# Designing a minibinder for a GntR family regulator

The target was a GntR family transcriptional regulator from Mycobacteriales.

Target sequence: MAPNKSTQAYDVLERMIIFQDIQAGVMVSEAELMEKSGFGRTPLREALQRLSRDNLVQVVPRRGILVPPISVEAQFKLLETRRPLEELAATLAATRARPEQQAAALQRASEFKNFTERDLHELERVLRAGHELVAKSTQNQFLENAMAPLQGLSRRFWFAHLRSDPDDVAIAIDRHGELLTAIGEQDQERAIAAARSLIDYLTEFAYASVKVPA

Starting binder: HRRRRRRSVRILRRRLYHAANGGGHDRDLVRGGLRFLYRRLRRIDSERARRYARRLRRALDRSDDFDDLKRGLERFLDDADDDDFAAVIAA

Computed backbone of the complex, before any changes:
């Protein structure tokens, strides 16, 4: 079944933001986004509400839509916050995931294990789906809502600094796959260790994010 | 290229220095810095880099003590020159 127009608009805009087709740190109008995305006002506005919840845009009344800047210093503070939330999410998801969520987690782990040289847009889609599944599998709407903006900002940071280094893609695949496997197998201790390992990697990645673009 | 390399070295040096001296409560940040350095130094085929990597590994292996982690990072900051940092960044 094809996604509705609001979901399609979200997907298109999110990719544009992640891959900087819409520049970080700029203010854009709804009209400009309608033109760039090809969607009408209603599906666009619905997508913007979701993007705003995920911290990928900020809707500023009467001013437009801000695409926030990307800051390495802010990333360290973000990871400080994300670590206890991801540990809690691993704790809860490993025991609370419903049977269909357990199966979905194993299927997504298989997608990661079998991920080969695909384009980065496909990798972003798979990472986003994995993040959403982990948060939703906690059966805790407040935790899900707290995690979504942190996960979105972290994806944006990672893709903005990625240099097609095969080690970084392989590590990201391994860490996310391990977490999803542990959740799908209901192995709480393994899930917590995987969440910690993922945040450790993202911290190391943030330190590596010092090169200035040519 | 030299100007961009010097700027990147300055940025990394500042971040690691801040981690080592940021009030003594940043265990995860210090550990992250040590792990980053270790991972990068392992990629460099030189005896100097291998010596640094061995020292950092020993600090990481003794990581129950935050002071040991902090001293490991401080030692690297004291001993490494700009060429060392540039090699880490390039690795």
């Amino acid at each position: 079944m094809a996604p509705n127009k609001s979901t399609q608009a979200y997907d298109v805009l999110e990719r544009m933001i992640i891959f900087q087709d819409i520049q970080a740190g700029v203010m854009v109008s709804e009209a400009e986004l309608m033109e760039k995305s090809g969607f009408g006002r209603t599906p666009l506005r619905e997508a913007l509400q979701r993007l705003s919840r995920d911290n990928l845009v900020q809707v500023v009344p009467r001013r437009g839509i801000l695409v926030p800047p990307i800051s390495v210093e802010a990333q360290f503070k973000l990871l400080e916050t994300r670590r206890p939330l991801e540990e809690l999410a691993a704790t809860l998801a490993a025991t609370r995931a419903r049977p269909e969520q357990q199966a979905a987690a194993l299927q997504r782990a298989s997608e990661f294990k079998n991920f080969t040289e695909r384009d980065l847009h496909e990798l972003e889609r798979v990472l986003r789906a994995g993040h959403e599944l982990v948060a939703k599998s906690t059966q805790n709407q407040f935790l899900e809502n707290a995690m979504a903006p942190l996960q979105g900002l972290s994806r944006r940071f990672w893709f903005a600094h990625l240099r097609s280094d095969p080690d970084d893609v392989a590590i990201a695949i391994d860490r996310h796959g391990e977490l999803l496997t542990a959740i799908g197998e209901q192995d709480q201790e393994r899930a917590i260790a995987a969440a910690r390992s993922l945040i450790d990697y993202l911290t190391e990645f943030a330190y590596a994010s010092v090169k200035v673009p040519a | 290229h030299r100007r961009r390399r010097r700027r990147s070295v300055r940025i990394l040096r500042r971040r690691l220095y801040h981690a080592a001296n940021g009030g003594g409560h940043d265990r995860d940040l210090v550990r992250g810095g040590l792990r980053f350095l270790y991972r990068r130094l392992r990629r460099i085929d030189s005896e100097r880099a291998r010596r640094y990597a061995r020292r950092l590994r020993r600090a990481l292996d003794r990581s129950d003590d935050f002071d040991d982690l902090k001293r490991g990072l401080e030692r690297f900051l004291d001993d490494a020159d700009d060429d060392d940092f540039a090699a880490v960044i390039a690795a």

All structures and binding effects here are model predictions, not experimental findings.

## 1. p.Gly33Trp

We began with p.Gly33Trp, and predicted binding fell sharply. Gly33, in the binder's second helix, had just grazed the target's Tyr207. With tryptophan there, no reliable pose emerged. Going from no side chain to the largest probably demanded more room than this spot offered, so the starting sequence remained our working design.

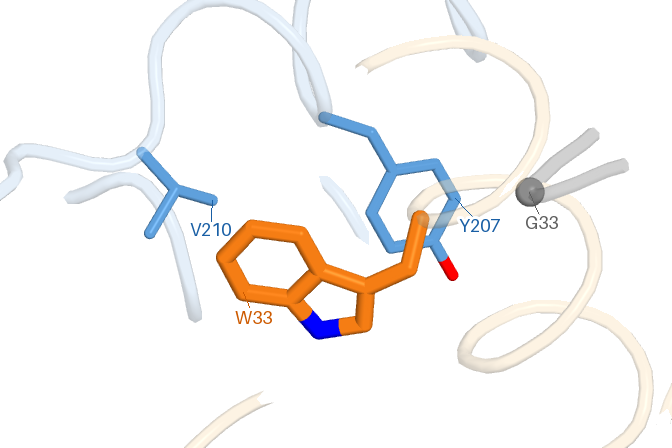
Here is p.Gly33Trp near Tyr207 and Val210, with the old side chain gray, the new one orange and the target's residues blue. These views use one predicted model apiece and draw its polar contacts as dashes; only those that persist from model to model count as bonds in the text.

## 2. p.Arg14His

With p.Arg14His in place, modelled binding was about the same as for the working design. Neither residue at this position in the first helix made lasting contact with the target, so giving up the positive charge apparently cost little. We kept arginine.

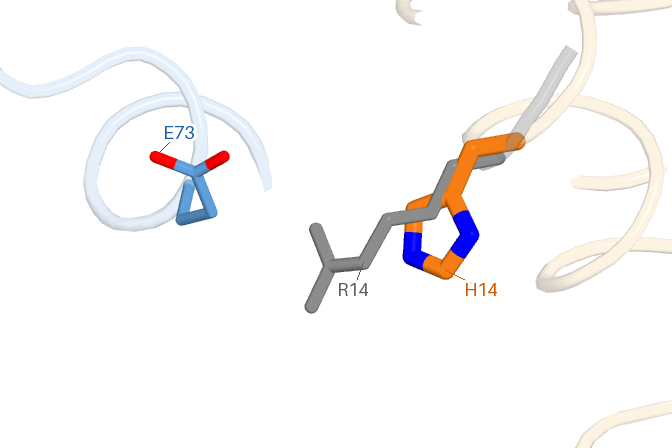
This shows p.Arg14His beside the target's Glu73.

## 3. p.His25Arg

The p.His25Arg variant was predicted to bind more strongly than the working design. Position 25 lay in a binder loop, and neither histidine nor arginine engaged the target steadily, so the contacts did not explain the gain. This became the working design.

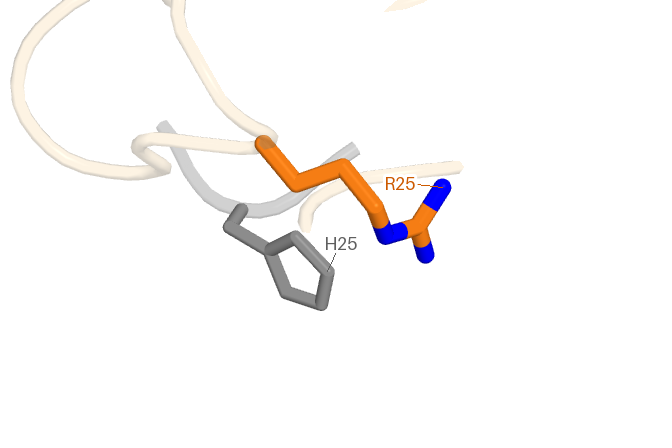
This is p.His25Arg, with no target residue close enough to be drawn.

## 4. p.Arg15Leu

Predicted affinity after p.Arg15Leu stood far below that of the working design. From the first helix, Arg15 had rested against the target's Val72 and Tyr207 and hydrogen-bonded to the backbone of its Ser209. The variant had no dependable pose. Leucine is shorter and its side chain cannot make that bond, which may have mattered in this particular background. We set it aside.

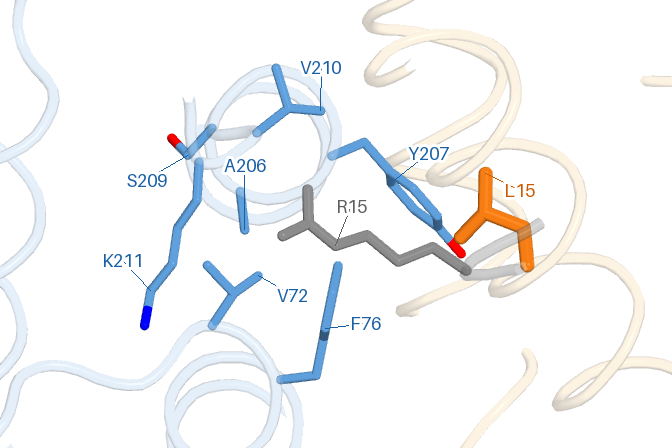
Here p.Arg15Leu is overlaid on the earlier pose, near the target's Val72, Tyr207 and Ser209.

## 5. p.Ile11Met + p.Arg15Ile + p.Phe36Ser

The combination p.Ile11Met + p.Arg15Ile + p.Phe36Ser was computed to be strongly unfavorable, and could not be placed with confidence. Besides Arg15, it replaced Ile11, which had lain against the target's Val210, and Phe36, which had covered the target's Glu204, Tyr207 and Ala208 from the second helix. A small, polar serine could hardly supply that ring's surface, but with three contacts disturbed together, we could not single out a cause. Nothing was kept.

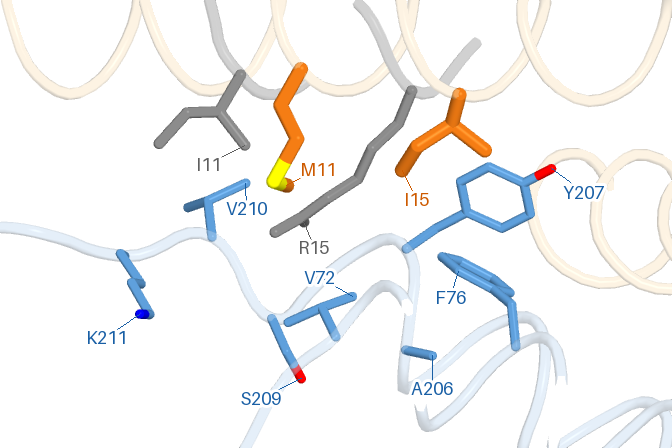
Here p.Ile11Met and p.Arg15Ile are overlaid on the earlier pose, near the target's Val72, Tyr207 and Val210.

## 6. p.Arg4Pro

By the prediction, p.Arg4Pro probably made no difference to binding. Arg4 had only brushed the target's tail at Val212, Pro213 and Ala214, and proline made no steady contact. Proline is often tolerated in a helix's first turn, and there seemed little to lose here. The working design stayed as it was.

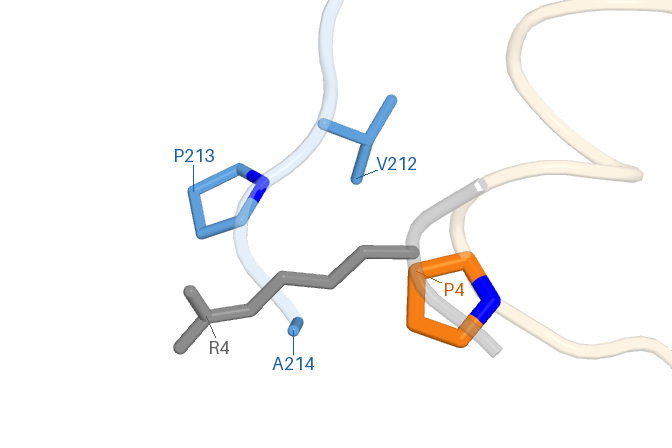
This shows p.Arg4Pro beside the target's Val212, Pro213 and Ala214.

## 7. p.Arg4Ala + p.Ser8Ala + p.Arg15Leu

For p.Arg4Ala + p.Ser8Ala + p.Arg15Leu, predicted binding was essentially unchanged. Ala4 still skimmed the target's tail, and position 8 traded the target's Val210 for Val212. Leu15 settled against the target's Glu73 and Phe76, in place of arginine's contacts.

Elsewhere, the binder's Asp26 gained a salt bridge to the target's Arg83, two like-charge pairings gave way to two others, and the binder's Phe36 lost touch with the target's Glu204. We did not adopt this design, but notice that the leucine so costly on its own was tolerated alongside the two alanines.

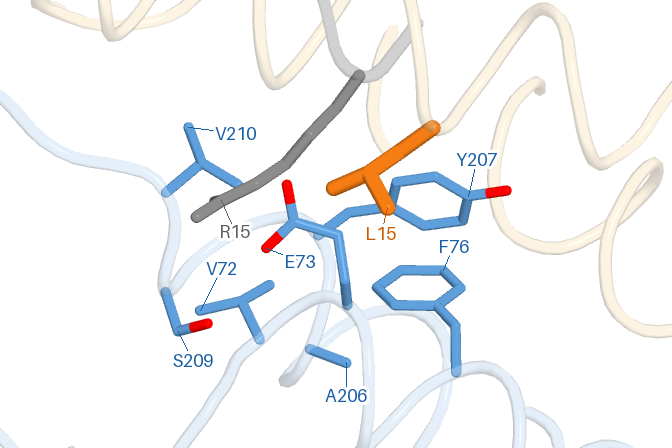
This shows p.Arg15Leu among the target's Val72, Glu73, Phe76 and Tyr207.

## 8. p.Leu12Phe + p.Arg15Glu + p.Asp26Ser

With p.Leu12Phe + p.Arg15Glu + p.Asp26Ser, modelled binding was weaker than for the working design, and the pose was uncertain. Serine removed a loop charge that had sat near the target's Glu80, which could in principle relieve repulsion. But phenylalanine added bulk where Leu12 had met the target's Val210, and Glu15 put a negative charge in the neighborhood of the target's Glu73. Either might have been responsible, and we dropped all three.

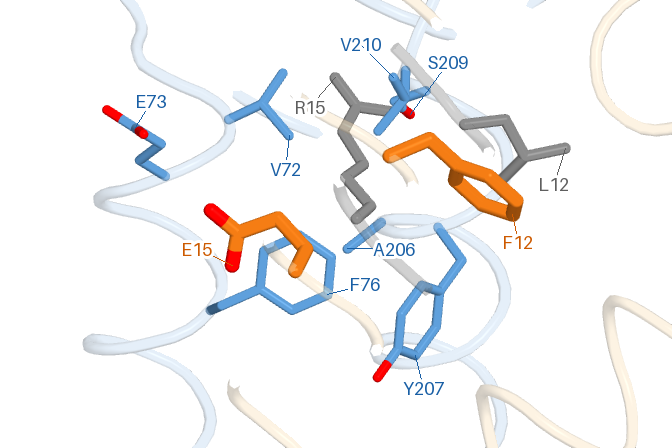
Here are p.Leu12Phe and p.Arg15Glu near the target's Glu73, Tyr207 and Val210.

## 9. p.Gly33Pro

The p.Gly33Pro variant was expected to bind far less strongly than the working design. The light contact with the target's Tyr207 gave way to no credible pose. Proline lacks the backbone hydrogen that a helix needs, and its ring may have both distorted the second helix and crowded the tyrosine. Glycine stayed.

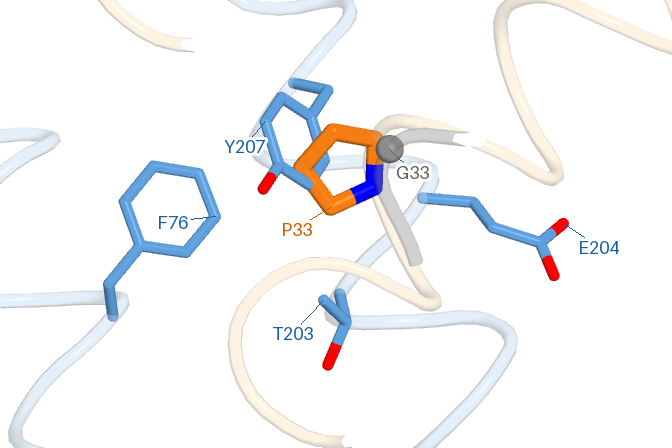
Here p.Gly33Pro is overlaid on the earlier pose, near the target's Phe76, Thr203, Glu204 and Tyr207.

## 10. p.Asp26Glu + p.Leu29Ser + p.Gly33Leu

Computed affinity after p.Asp26Glu + p.Leu29Ser + p.Gly33Leu was far below that of the working design, with no trustworthy pose. Glutamate preserved the negative charge that had lain near the target's Glu80. Serine removed the nonpolar side chain that Leu29 had set against the target's Phe76 and Tyr207, while position 33 again received something bulky. Lost packing and crowding were both plausible, and the design was discarded.

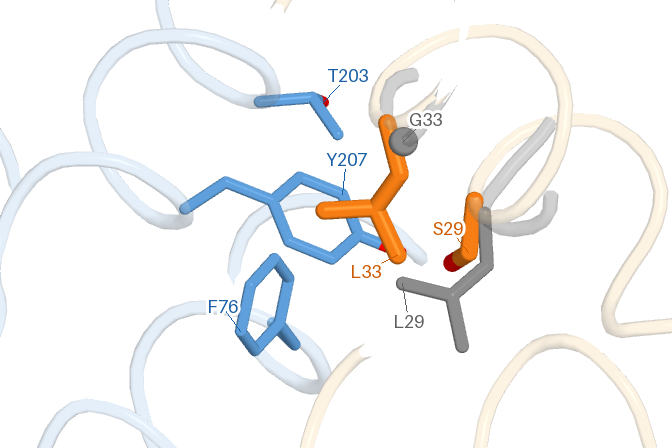
Here p.Leu29Ser and p.Gly33Leu are overlaid on the earlier pose, near the target's Phe76, Thr203 and Tyr207.

## 11. p.Gly32Val + p.Gly33Ala

The pair p.Gly32Val + p.Gly33Ala was predicted to be favorable. Both glycines had made only glancing contact. Now Val32 nestled against the target's Asp200, Thr203, Glu204 and Tyr207, and Ala33 pressed on that same tyrosine. Modest side chains plausibly filled empty space, and replacing flexible glycines may have steadied the helix, although we could not divide the credit.

The pose also shifted. The binder's Leu12 reached the target's Tyr207, Ile11 reached its Glu73, and Ser8 left its Val210 to hydrogen-bond with the backbone of Lys211. The binder's Arg15 came away from the target's Val72 and Tyr207. This became the working design.

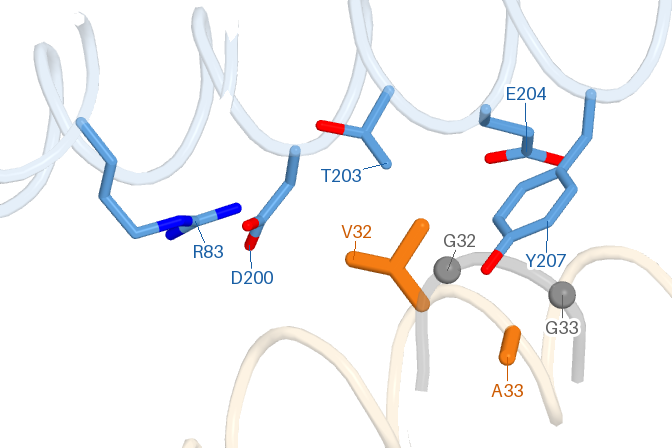
This shows p.Gly32Val and p.Gly33Ala with the target's Asp200, Thr203, Glu204 and Tyr207.

## 12. p.Phe36His

According to the model, p.Phe36His probably impaired binding severely. Phe36 had spanned the target's Glu204, Tyr207 and Ala208, whereas the histidine variant found no convincing pose. Histidine is aromatic too, but smaller and more polar, suggesting that this patch needed a broad hydrophobic surface. We retained phenylalanine.

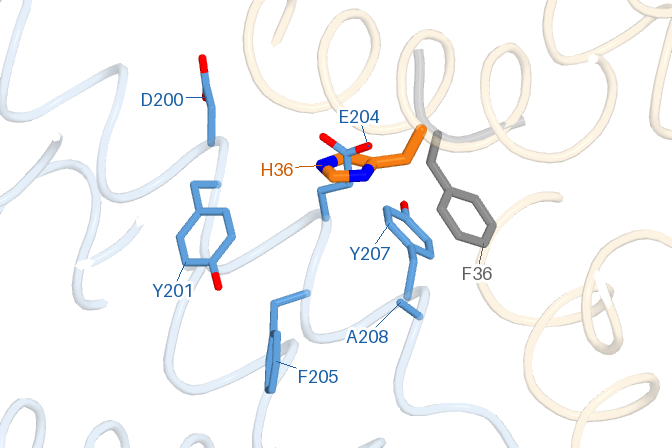
Here p.Phe36His is overlaid on the earlier pose, near the target's Glu204, Tyr207 and Ala208.

## 13. p.Ile11Asn + p.Arg14Met + p.Ile89Asp

For p.Ile11Asn + p.Arg14Met + p.Ile89Asp, predicted binding dropped steeply, and the pose was unresolved. Ile11 and Ile89, the latter in the fifth helix, had both touched the target's Val210, and polar replacements would suit that nonpolar side chain poorly. Methionine also ruled out the salt bridge that Arg14 had by now formed with the target's Glu73. Any of these losses could have contributed, and none of the changes was kept.

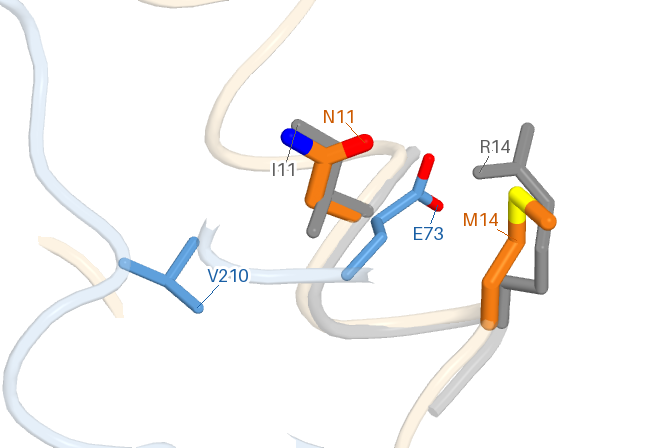
Here p.Ile11Asn and p.Arg14Met are overlaid on the earlier pose, near the target's Glu73 and Val210.

## 14. p.Ser8Ala

With p.Ser8Ala in place, modelled binding was stronger than for the working design. Serine's hydrogen bond to the backbone of the target's Lys211 was replaced by alanine's contact with the target's Val212. Why might that be a good trade? An exposed hydrogen bond competes with water, whereas alanine offers a nonpolar partner for valine and also favors a helix. We carried it forward.

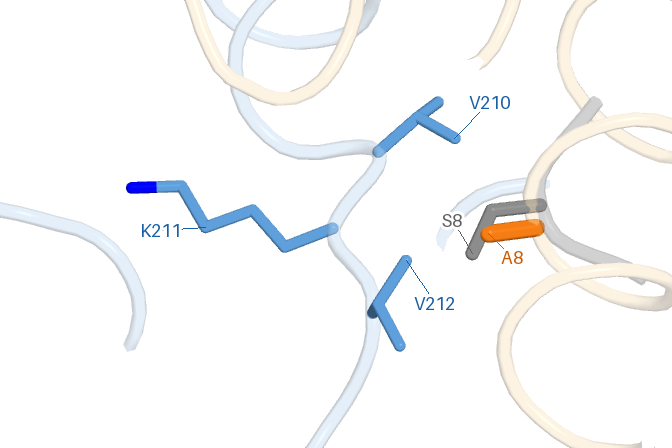
This shows p.Ser8Ala beside the target's Val210, Lys211 and Val212.

## 15. p.Arg14Lys + p.Arg39Leu + p.Arg40Lys

The p.Arg14Lys + p.Arg39Leu + p.Arg40Lys variant was predicted to bind much less strongly than the working design. Lys14 preserved the salt bridge to the target's Glu73. In the second helix, however, Leu39 lost arginine's packing and salt bridge with the target's Glu204. Lys40 lost the packing and backbone hydrogen bond at the target's Ala208, though it also escaped a like-charge encounter with the target's Arg163.

Farther away, the binder's Asp28 lost its salt bridge to the target's Arg83, and Arg4 its hydrogen bond to the target's Ala214. The pattern pointed toward positions 39 and 40 without isolating either. All three arginines stayed.

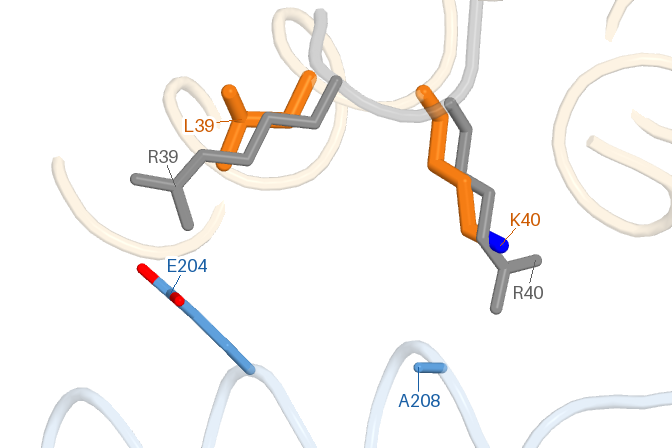
Here are p.Arg39Leu and p.Arg40Lys near the target's Glu204 and Ala208.

## 16. p.Arg15Leu + p.Asp81Thr + p.Phe85Ile

Predicted affinity after p.Arg15Leu + p.Asp81Thr + p.Phe85Ile stood above that of the working design. Arg15 had by this point been resting only on the target's Phe76, and leucine kept that contact while adding the target's Glu73. With the earlier hydrogen bond already gone, a compact hydrophobic residue may have suited the site.

Position 81, in a loop, and position 85, in the fifth helix, had no persistent target contact before or after, though indirect effects remained possible. All three changes entered the working design.

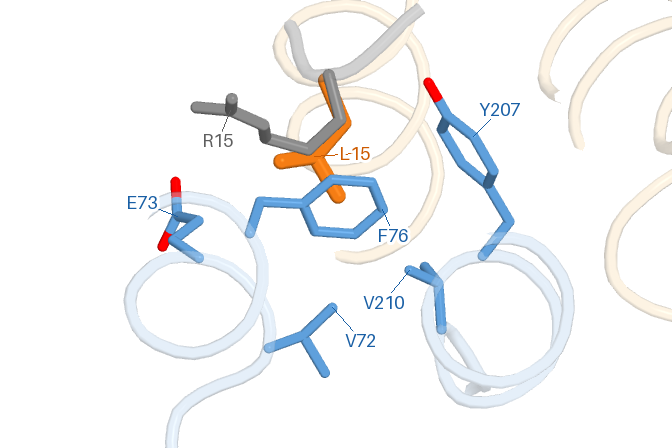
This shows p.Arg15Leu with the target's Val72, Glu73, Phe76 and Tyr207.

## 17. p.Arg4Lys + p.Ala33Thr + p.Phe36Arg

The combination p.Arg4Lys + p.Ala33Thr + p.Phe36Arg was computed to be highly unfavorable, leaving no reliable pose. Arg4 had held the target's tail at Pro213 and Ala214, and lysine at least conserved its charge. Threonine brought a branched, polar group to where Ala33 had met the target's Tyr207, and arginine replaced the hydrophobic ring beside it. Those two changes fitted earlier signs of trouble at these positions, though their effects could not be separated. We kept none of the three.

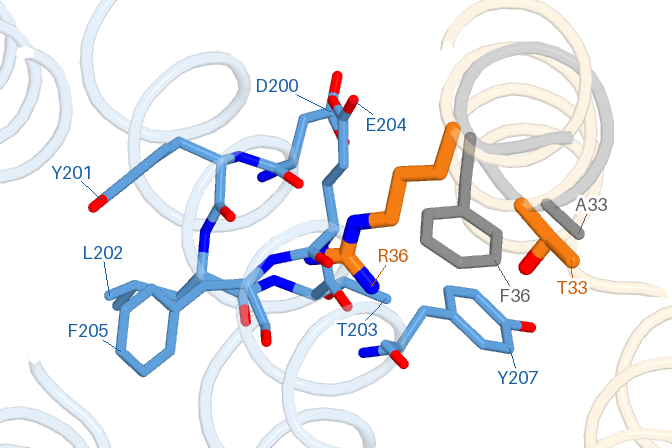
Here p.Ala33Thr and p.Phe36Arg are overlaid on the earlier pose, near the target's Thr203, Glu204 and Tyr207.

## What this target wants from a binder

The best overall was design 16, carrying p.Ser8Ala + p.His25Arg + p.Gly32Val + p.Gly33Ala + p.Arg15Leu + p.Asp81Thr + p.Phe85Ile. It had a confidently modelled interface and was predicted to bind far better than the starting design.

Final binder: HRRRRRRAVRILRRLLYHAANGGGRDRDLVRVALRFLYRRLRRIDSERARRYARRLRRALDRSDDFDDLKRGLERFLDDATDDDIAAVIAA

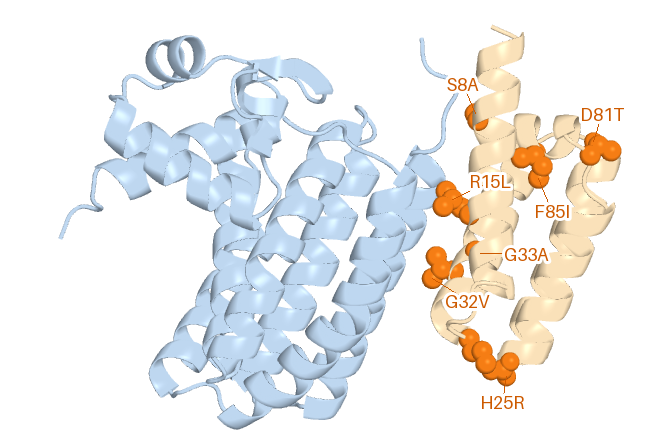
This is the whole final complex, with the target pale blue, the binder pale orange and side chains that differ from the start as orange spheres.

The predictions favored a hydrophobic cluster around the target's Tyr207, formed by the binder's Leu12, Leu16, Val32, Ala33 and Phe36. Size appeared to matter: a modest side chain at 32, a very small one at 33, and a broad nonpolar ring at 36. They also favored nonpolar partners for the target's tail, with the binder's Ile11, Leu12 and Ile89 at Val210, and Ala8 at Val212. Leucine at binder position 15 suited the target's Phe76, but only in some backgrounds, and both designs that accommodated it carried Ala8.

Around that core, the favored design paired binder Arg14 with target Glu73, binder Asp28 with target Arg83, and binder Arg39 with target Glu204, while binder Arg40 rested on target Ala208. The predictions argued against proline or bulk at 33 and polar residues at 36. Less directly, since those changes came in groups, they discouraged polar residues facing the target's Val210 and giving up the arginines at 39 and 40.